The target is a DUF1330 domain-containing protein from Mycolicibacterium.

Target sequence: MNGERPDLEALSRLPADRPVVMVNLMKFTAQGRDGYQRYVDEATPHLKRIGARVRYAGDRRESVLGSDVWWDAIMVVEYPSPQAFIDMVTDPGYRDAHRLRNDALERHELIATTAWS

Starting antibody Fv, with each chain numbered sequentially: VH: EVQLQESGPSLVKPSQTLSLTCSVTGDSINNGFWSWIRKFPGNKLEYMGYIGLFNSTYYHPSLKSRISITRDTSKNQHYLQLSSVTTEDTATYYCANEFLEYWGEGTLVTVSA VL: DIVLTQSPATLSVTPGDSVSLSCRASQSVENPLHWYQQKSHESPRLLIKYASKSESGIPSRFSGSGSGTDFTLSINSVETEDFGMYFCQQSSPHSDTFGGGTKLEIK

Here is the predicted structure of the unmutated complex.
């Protein structure tokens, strides 16, 4: 289980000059959606600063094929490089956003991906 | 191609509320954030604020008591309201996309008795 | 609030000249410093993002450099379509400001 810190070594092994798309899988605590809204308020300025783009955000509705899943929501964010993500999460100014996110989530996974070519 | 177009009245009286609409085509305003900027006489630009995901907003501190930015995702529009205007609010108002890559044509709003 | 001071306020040149426009910040701005061009009767156009990265479709004669508090937009061999206003902008978290602009005009 990744604690509250991303594995920066894993990210440093990705191509430095290409975008990375982060898939966020999230299960909220009972009151977590209000807390997550506050996280978005705090995080948006940082996403703007580093050039990150939210590509999609949505709630889990129906399992159409396959087994049960654990997550309530998915958010897909494109970062211009792995370093851009690292710069954001290691910035002391991001600490409040990080705390708000952790407090809102019962369980989360963050997966780095690259687009099919 | 993303296109943005401002609309609203060109003349507003002091103490009234200035209300503008930004209509967006070629992209959905559901994601990202969408900005308002104004240019005063004398070519001074001011970043006014944005609205983004989950209606998250940012407002320039000098405007915070008077500004509201909202959106209607079903119409693909976002809106600027600026209350208690004075002649100092006379400017060309622009809307722009997430990273100010695409700007509207701008609309001149004159505040005059 | 981070104040951006652009100099000179006006720069008069002949087409073919090479020029540099200055943007100085009141405190350090790490990376989110951007440059825009605005010609008469047009909307602003993004030229350079993150101090030195050219926006897609921008002629190679435009380049940006600098870090911290001092930033420069360079135009190598000015063309007649380059005359107009140039603005710098910074987008540090919770602070978005523009410089006062430099007018590039024909001598």
């Amino acid at each position: 289980m990744n604690g509250e810190r991303p594995d920066l070594e894993a990210l440093s092994r990705l191509p430095a000059d290409r975008p990375v798309v982060m898939v966020n899988l999230m299960k909220f605590t009972a009151q977590g959606r209000d807390g997550y809204q506050r996280y978005v308020d705090e995080a948006t300025p940082h996403l703007k600063r580093i050039g990150a783009r939210v590509r999609y955000a949505g709630d889990r509705r129906e399992s159409v094929l396959g087994s049960d899943v654990w997550w309530d929501a998915i958010m897909v964010v494109e970062y211009p490089s792995p370093q851009a993500f690292i710069d954001m999460v290691t910035d002391p100014g991001y600490r409040d956003a990080h705390r708000l996110r952790n407090d809102a989530l019962e369980r989360h996974e963050l997966i780095a991906t690259t687009a099919w070519s | 191609e993303v296109q943005l177009q401002e609309s609203g009245p060109s003349l507003v009286k002091p103490s009234q509320t200035l209300s503008l609409t930004c209509s967006v085509t070629g992209d959905s305003i559901n994601n990202g954030f969408w900005s308002w900027i104004r240019k005063f006489p004398g070519n001074k630009l001011e970043y006014m604020g944005y609205i983004g995901l989950f209606n998250s907003t940012y407002y320039h501190p000098s405007l915070k008591s008077r500004i509201s930015i909202t959106r209607d995702t079903s119409k693909n529009q976002h809106y600027l309201q600026l209350s208690s205007v004075t002649t100092e609010d006379t400017a060309t108002y622009y809307c722009a996309n997430e990273f100010l890559e695409y700007w509207g044509e701008g609309t001149l709003v004159t505040v005059s008795a | 609030d981070i104040v951006l001071t652009q100099s000179p306020a006006t720069l008069s040149v002949t087409p073919g000249d090479s020029v540099s426009l200055s943007c100085r910040a009141s405190q350090s701005v790490e990376n989110p410093l951007h440059w825009y061009q605005q010609k008469s009767h047009e909307s602003p156009r993004l030229l350079i993002k993150y101090a030195s990265k050219s926006e897609s479709g921008i002629p190679s004669r435009f380049s940006g450099s600098g870090s911290g508090t001092d930033f420069t937009l360079s135009i190598n061999s000015v063309e007649t379509e380059d005359f107009g206003m140039y603005f710098c902008q910074q987008s540090s978290p919770h602070s978005d400001t523009f410089g006062g602009g430099t007018k590039l005009e024909i001598k």

All structures and binding changes described here come from computation, not measurement.

Heavy p.Leu53Met/light p.Pro93Leu may leave the binder about as potent as the starting parent sequence. Heavy Met53 keeps target Val54 but trades Ala57 for Met75, while light Leu93 keeps target His46 but trades Arg49 for Pro45. These hydrophobic exchanges bring no apparent net gain, so neither is kept.

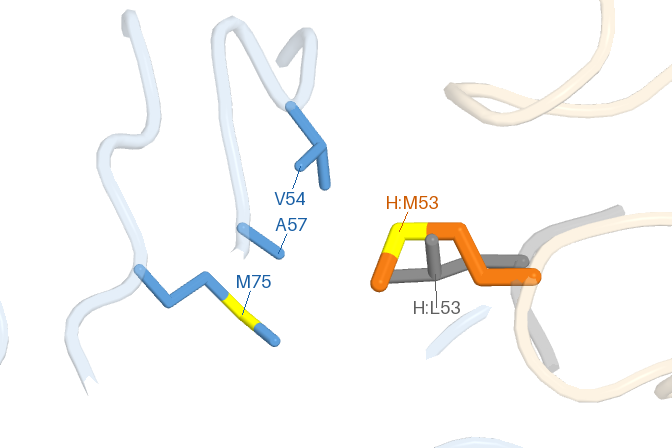
Heavy p.Leu53Met near target Val54, Ala57 and Met75, with the old side chain gray, the new one orange and target residues blue. Dashes in these pictures mark polar contacts in a single prediction; only those that persist from model to model count as bonds in the text.

Evaluated next, light p.Ser91Gly is predicted to bind more weakly than the parent sequence. Serine only grazes target Lys48 and Arg49, yet with glycine the complex cannot be modelled reliably. Added flexibility may unsettle light CDR3, and serine stays.

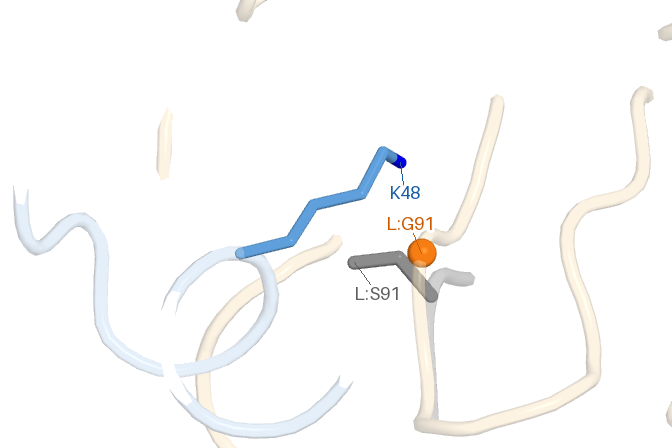
Light p.Ser91Gly beside target Lys48.

It would seem that light p.Asp96Ala leaves predicted affinity far lower. Aspartate forms a salt bridge with target Lys48, which alanine cannot do, and the variant has no dependable placement. That charge pair probably anchors the interface, and it is retained.

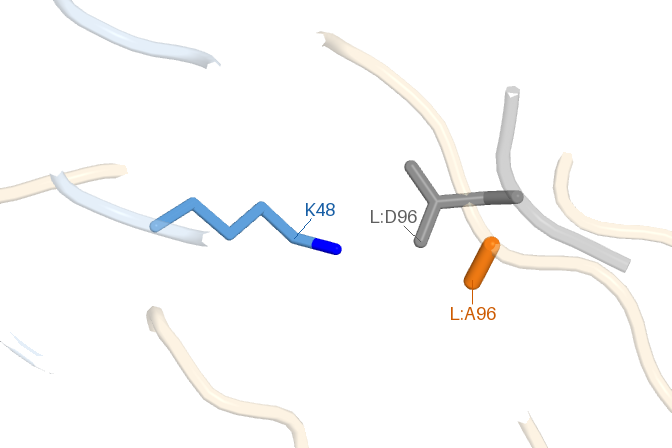
Light p.Asp96Ala near target Lys48, overlaid on the parent's pose.

The heavy p.Tyr50Asp/light p.Asp96Ser variant loses much of its predicted affinity and is dropped. In the parent, heavy Tyr50 lies against target Thr44 and Lys48, while light Asp96 pairs with that same lysine. The variant's binding geometry is uncertain. Losing the salt bridge could suffice, so the tyrosine's share is unknown.

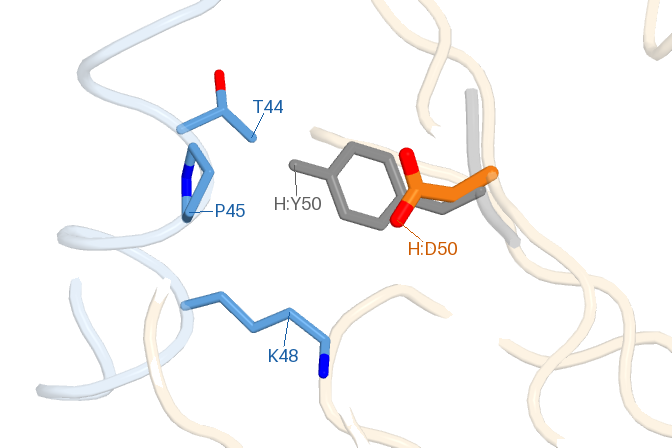
Heavy p.Tyr50Asp near target Thr44, Pro45 and Lys48, overlaid on the parent's pose.

Heavy p.Ser56Thr may leave potency about equal to that of the parent sequence. Threonine preserves serine's hydrogen bond to target Asp41 and, with its extra methyl group, also reaches Val40 and Thr44. The added contact appears to count for little, so serine remains.

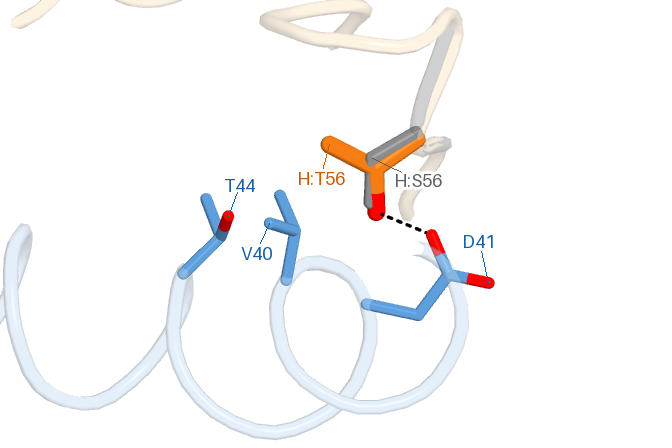
Heavy p.Ser56Thr among target Val40, Asp41 and Thr44.

On evaluation, heavy p.Gly32Asn/p.Phe99Met is predicted to bind far more weakly. Heavy Gly32 just brushes target Val54, whereas heavy Phe99 rests against target Lys48, Gly51 and Arg53. No trustworthy pose emerges for the variant. Crowding at the glycine or loss of the flat ring could be responsible, and both replacements are discarded.

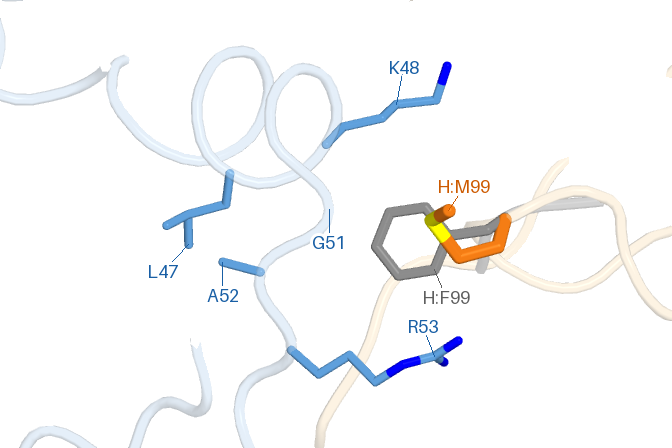
Heavy p.Phe99Met near target Lys48, Gly51 and Arg53, overlaid on the parent's pose.

It would seem that light p.Ser92Tyr raises predicted affinity. Serine makes no lasting contact, but tyrosine reaches target Arg49, and aromatic rings pair well with arginine. Light Glu30 also gains a salt bridge to that arginine, suggesting that the ring helps position it. Although heavy Tyr50 and Ser56 lose some packing, this variant becomes the parent sequence.

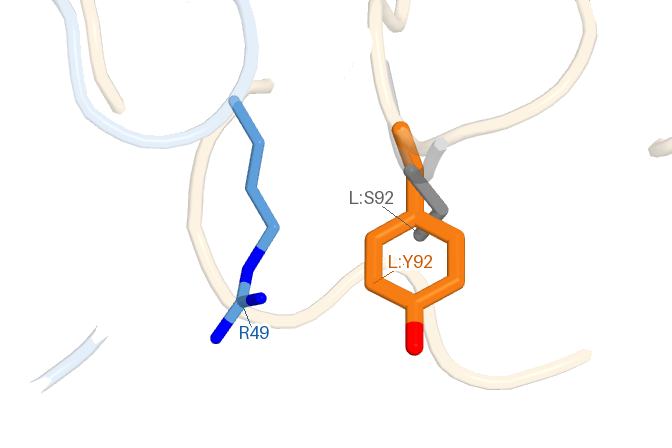
Light p.Ser92Tyr beside target Arg49.

The heavy p.Gly52Asn variant suffers a large predicted loss of affinity. Glycine has no persistent target contact, and the asparagine variant cannot be placed with confidence, so contacts offer no explanation. Heavy CDR2 may need the space or backbone freedom that glycine allows, and glycine stays.

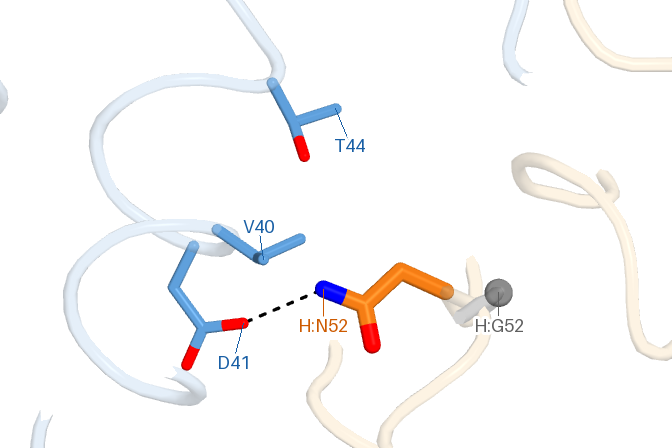
Heavy p.Gly52Asn near target Val40, Asp41 and Thr44.

Light p.His94Glu may render the binder less potent than the parent sequence. Neither residue touches the target steadily in this background, so the effect looks indirect. Heavy Asn31 gains a hydrogen bond to the backbone of target Arg55, but light Glu30 loses its bridge to target Arg49, and light Tyr50 loses packing against target Ile50 and Gly51. Histidine is kept.

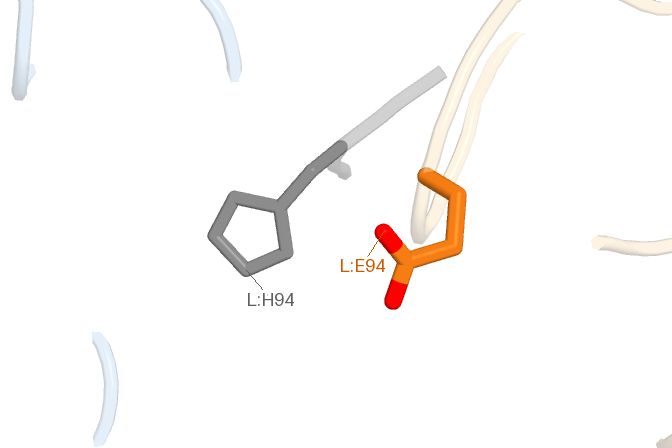
Light p.His94Glu, with no target residue close enough to draw.

When evaluated, heavy p.Phe54Met/p.Phe99His is predicted to bind more strongly. Heavy Met54 gives up target Met75 but keeps Tyr36, Gln37 and Val40. Heavy His99 preserves the ring contacts with target Lys48, Gly51 and Arg53 and adds a hydrogen bond to the Ala52 backbone, which phenylalanine's ring cannot form. Heavy Asn31 also bonds to the target Arg55 backbone. A polar ring plausibly suits this spot, but the step cannot apportion credit. Both replacements enter the parent sequence.

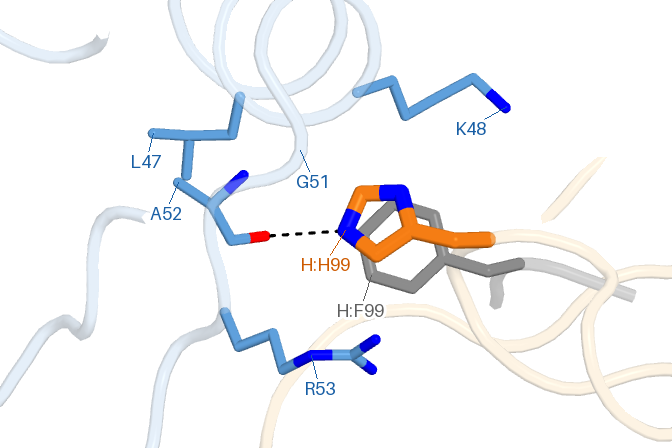
Heavy p.Phe99His near target Lys48, Gly51, Ala52 and Arg53.

It would seem that light p.Pro32Ser leaves predicted affinity roughly where it was. Proline's packing against target Arg49 gives way to a hydrogen bond with that residue's backbone. The two interactions may be of similar worth, and proline stays.

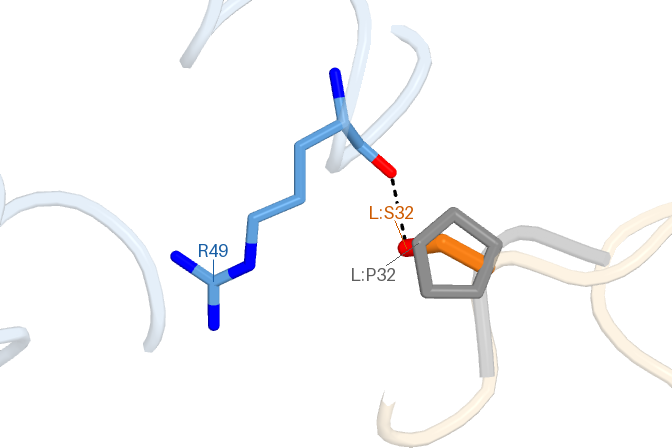
Light p.Pro32Ser beside target Arg49.

The heavy p.Ser56Ile variant approximately keeps its predicted affinity and is not adopted. Isoleucine forfeits the hydrogen bond to target Asp41 and instead leans against Gln37 and Asp41. Taken with the threonine result, this suggests a tolerant position where the hydroxyl is dispensable.

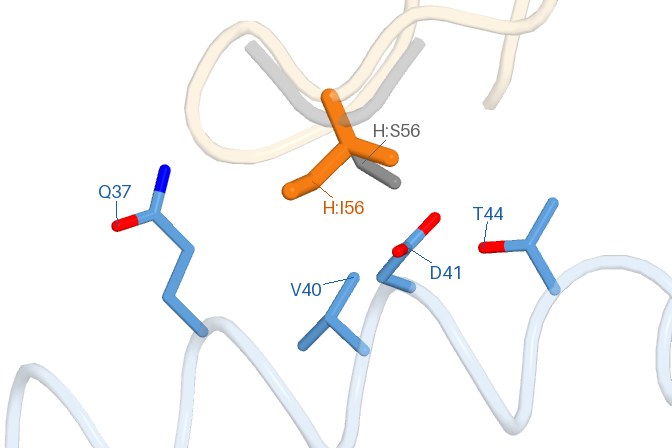
Heavy p.Ser56Ile near target Gln37, Val40, Asp41 and Thr44.

Heavy p.Phe33Trp may render the binder more potent than the parent sequence. The larger ring keeps target Thr44 and Lys48 and extends to Leu47, probably covering more nonpolar surface on the helix. Heavy Glu98 gains a hydrogen bond to the target Val54 backbone, while heavy Met54 loses target Val40. The replacement is carried forward.

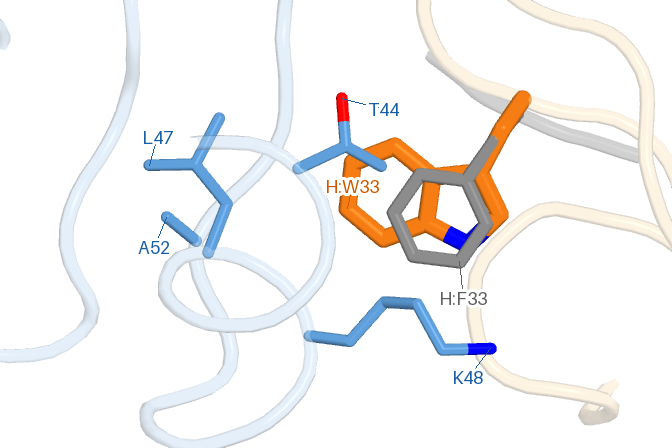
Heavy p.Phe33Trp near target Thr44, Leu47 and Lys48.

Evaluated together, heavy p.Tyr50Leu/light p.Ser91Asp are predicted to bind far more weakly. Leucine still meets target Thr44 and Lys48, and aspartate turns serine's glancing contact into a salt bridge with Lys48. However, heavy Asn31 loses target Arg55 and light Pro32 loses target Arg49. The new charge pair may come at the cost of overall fit, though neither replacement is isolated. The parent sequence stands.

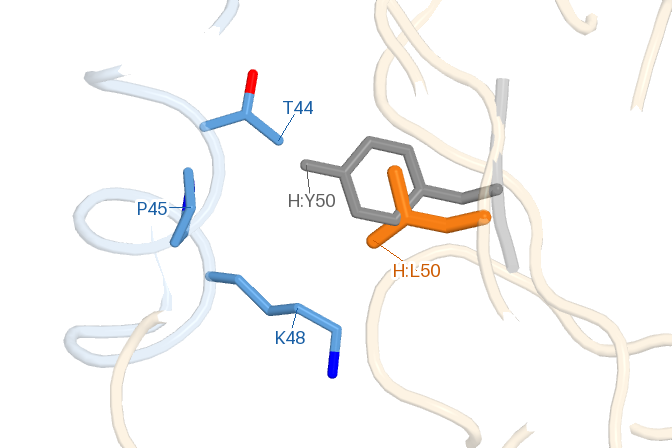
Heavy p.Tyr50Leu near target Thr44, Pro45 and Lys48.

It would seem that light p.His94Glu, applied to the current parent sequence, lowers predicted affinity. Histidine now rests against target Pro45, a contact glutamate does not sustain. Light Glu30 and Pro32 both lose target Arg49, echoing the earlier disturbance there, and the replacement is dropped.

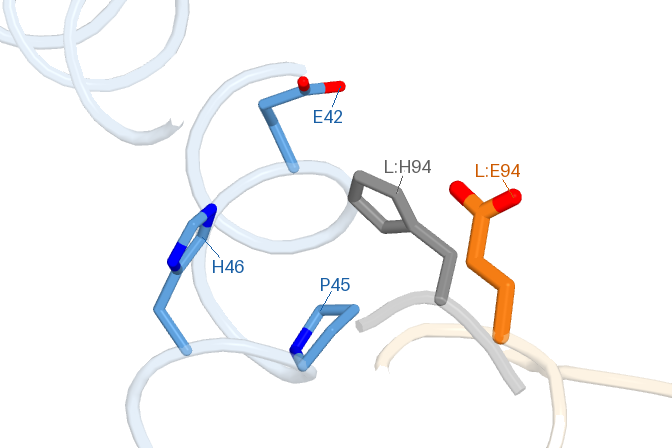
Light p.His94Glu near target Glu42, Pro45 and His46.

The light p.His94Arg variant loses predicted affinity. Arginine keeps target Pro45 and adds a salt bridge to Glu42, but light Glu30 again parts from target Arg49, and light Tyr50 loses its hydrogen bond to the target Lys48 backbone. Since both charges share this pattern, histidine may help seat the light chain, and it stays.

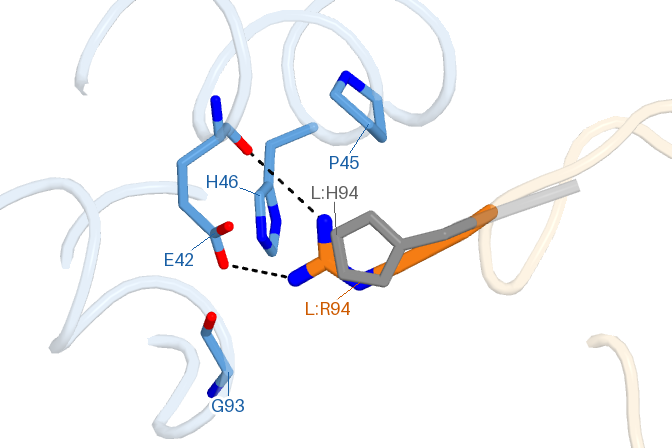
Light p.His94Arg near target Glu42, Pro45 and His46.

Heavy p.Gly32Leu/light p.Pro32Gln may render the binder far less potent. Leucine presses against target Val54, which glycine only skims, and glutamine adds a backbone hydrogen bond to proline's contact with target Arg49. Meanwhile, heavy Asn31 and Glu98 lose their bonds to the backbone of target Arg55 and Val54, respectively. Bulk at heavy position 32 may push that strand away, although it is never tested alone. Neither replacement is kept.

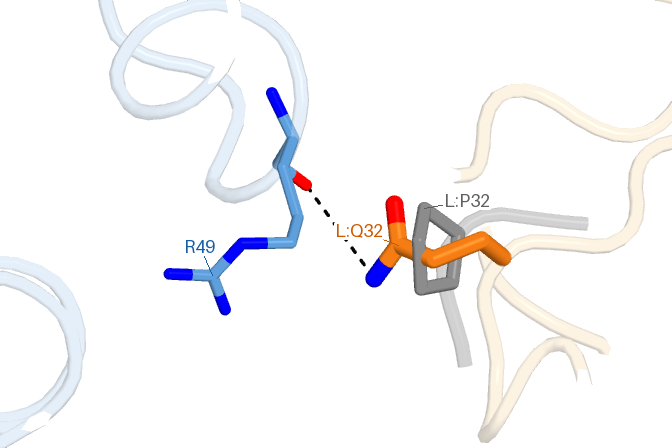
Light p.Pro32Gln beside target Arg49.

The best design combines heavy p.Phe33Trp/p.Phe54Met/p.Phe99His with light p.Ser92Tyr. It is predicted to bind far more strongly than the start, with a confidently modelled interface.

Final sequence: VH: EVQLQESGPSLVKPSQTLSLTCSVTGDSINNGWWSWIRKFPGNKLEYMGYIGLMNSTYYHPSLKSRISITRDTSKNQHYLQLSSVTTEDTATYYCANEHLEYWGEGTLVTVSA VL: DIVLTQSPATLSVTPGDSVSLSCRASQSVENPLHWYQQKSHESPRLLIKYASKSESGIPSRFSGSGSGTDFTLSINSVETEDFGMYFCQQSYPHSDTFGGGTKLEIK

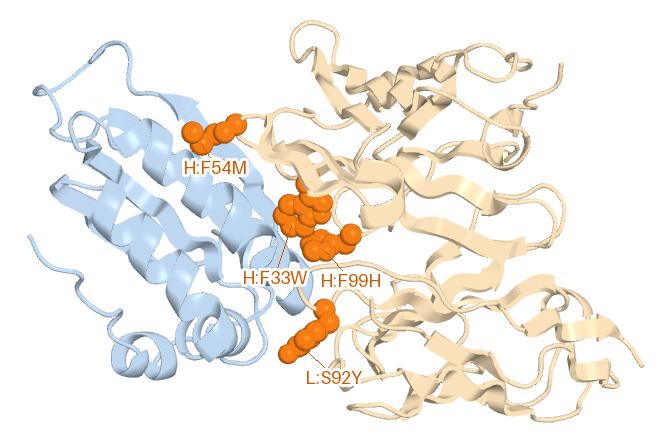
The final complex, with the target pale blue, the binder pale orange and the changed side chains as orange spheres.

The predictions favor a binder that meets this target's basic residues with both acids and rings. Light Asp96 pairs with target Lys48, light Glu30 with Arg49, and heavy Glu98 and Glu101 with Arg53. Tryptophan at heavy 33 covers target Thr44, Leu47 and Lys48 alongside heavy Tyr50, while tyrosine at light 92 lies against target Arg49. Histidine at heavy 99, which bonds to the target backbone, is favored jointly with methionine at heavy 54. Heavy 56 accepts serine, threonine or isoleucine, and light 32 accepts proline or serine.

The predictions argue against removing the acid at light 96, replacing light Ser91 with glycine, putting glutamate or arginine at light 94, or enlarging heavy Gly52. Evidence from paired replacements also suggests keeping heavy Gly32 and Tyr50. A new salt bridge or hydrogen bond seems worthwhile only when the surrounding contacts, especially those to target Arg49 and the Arg53 to Arg55 strand, survive it.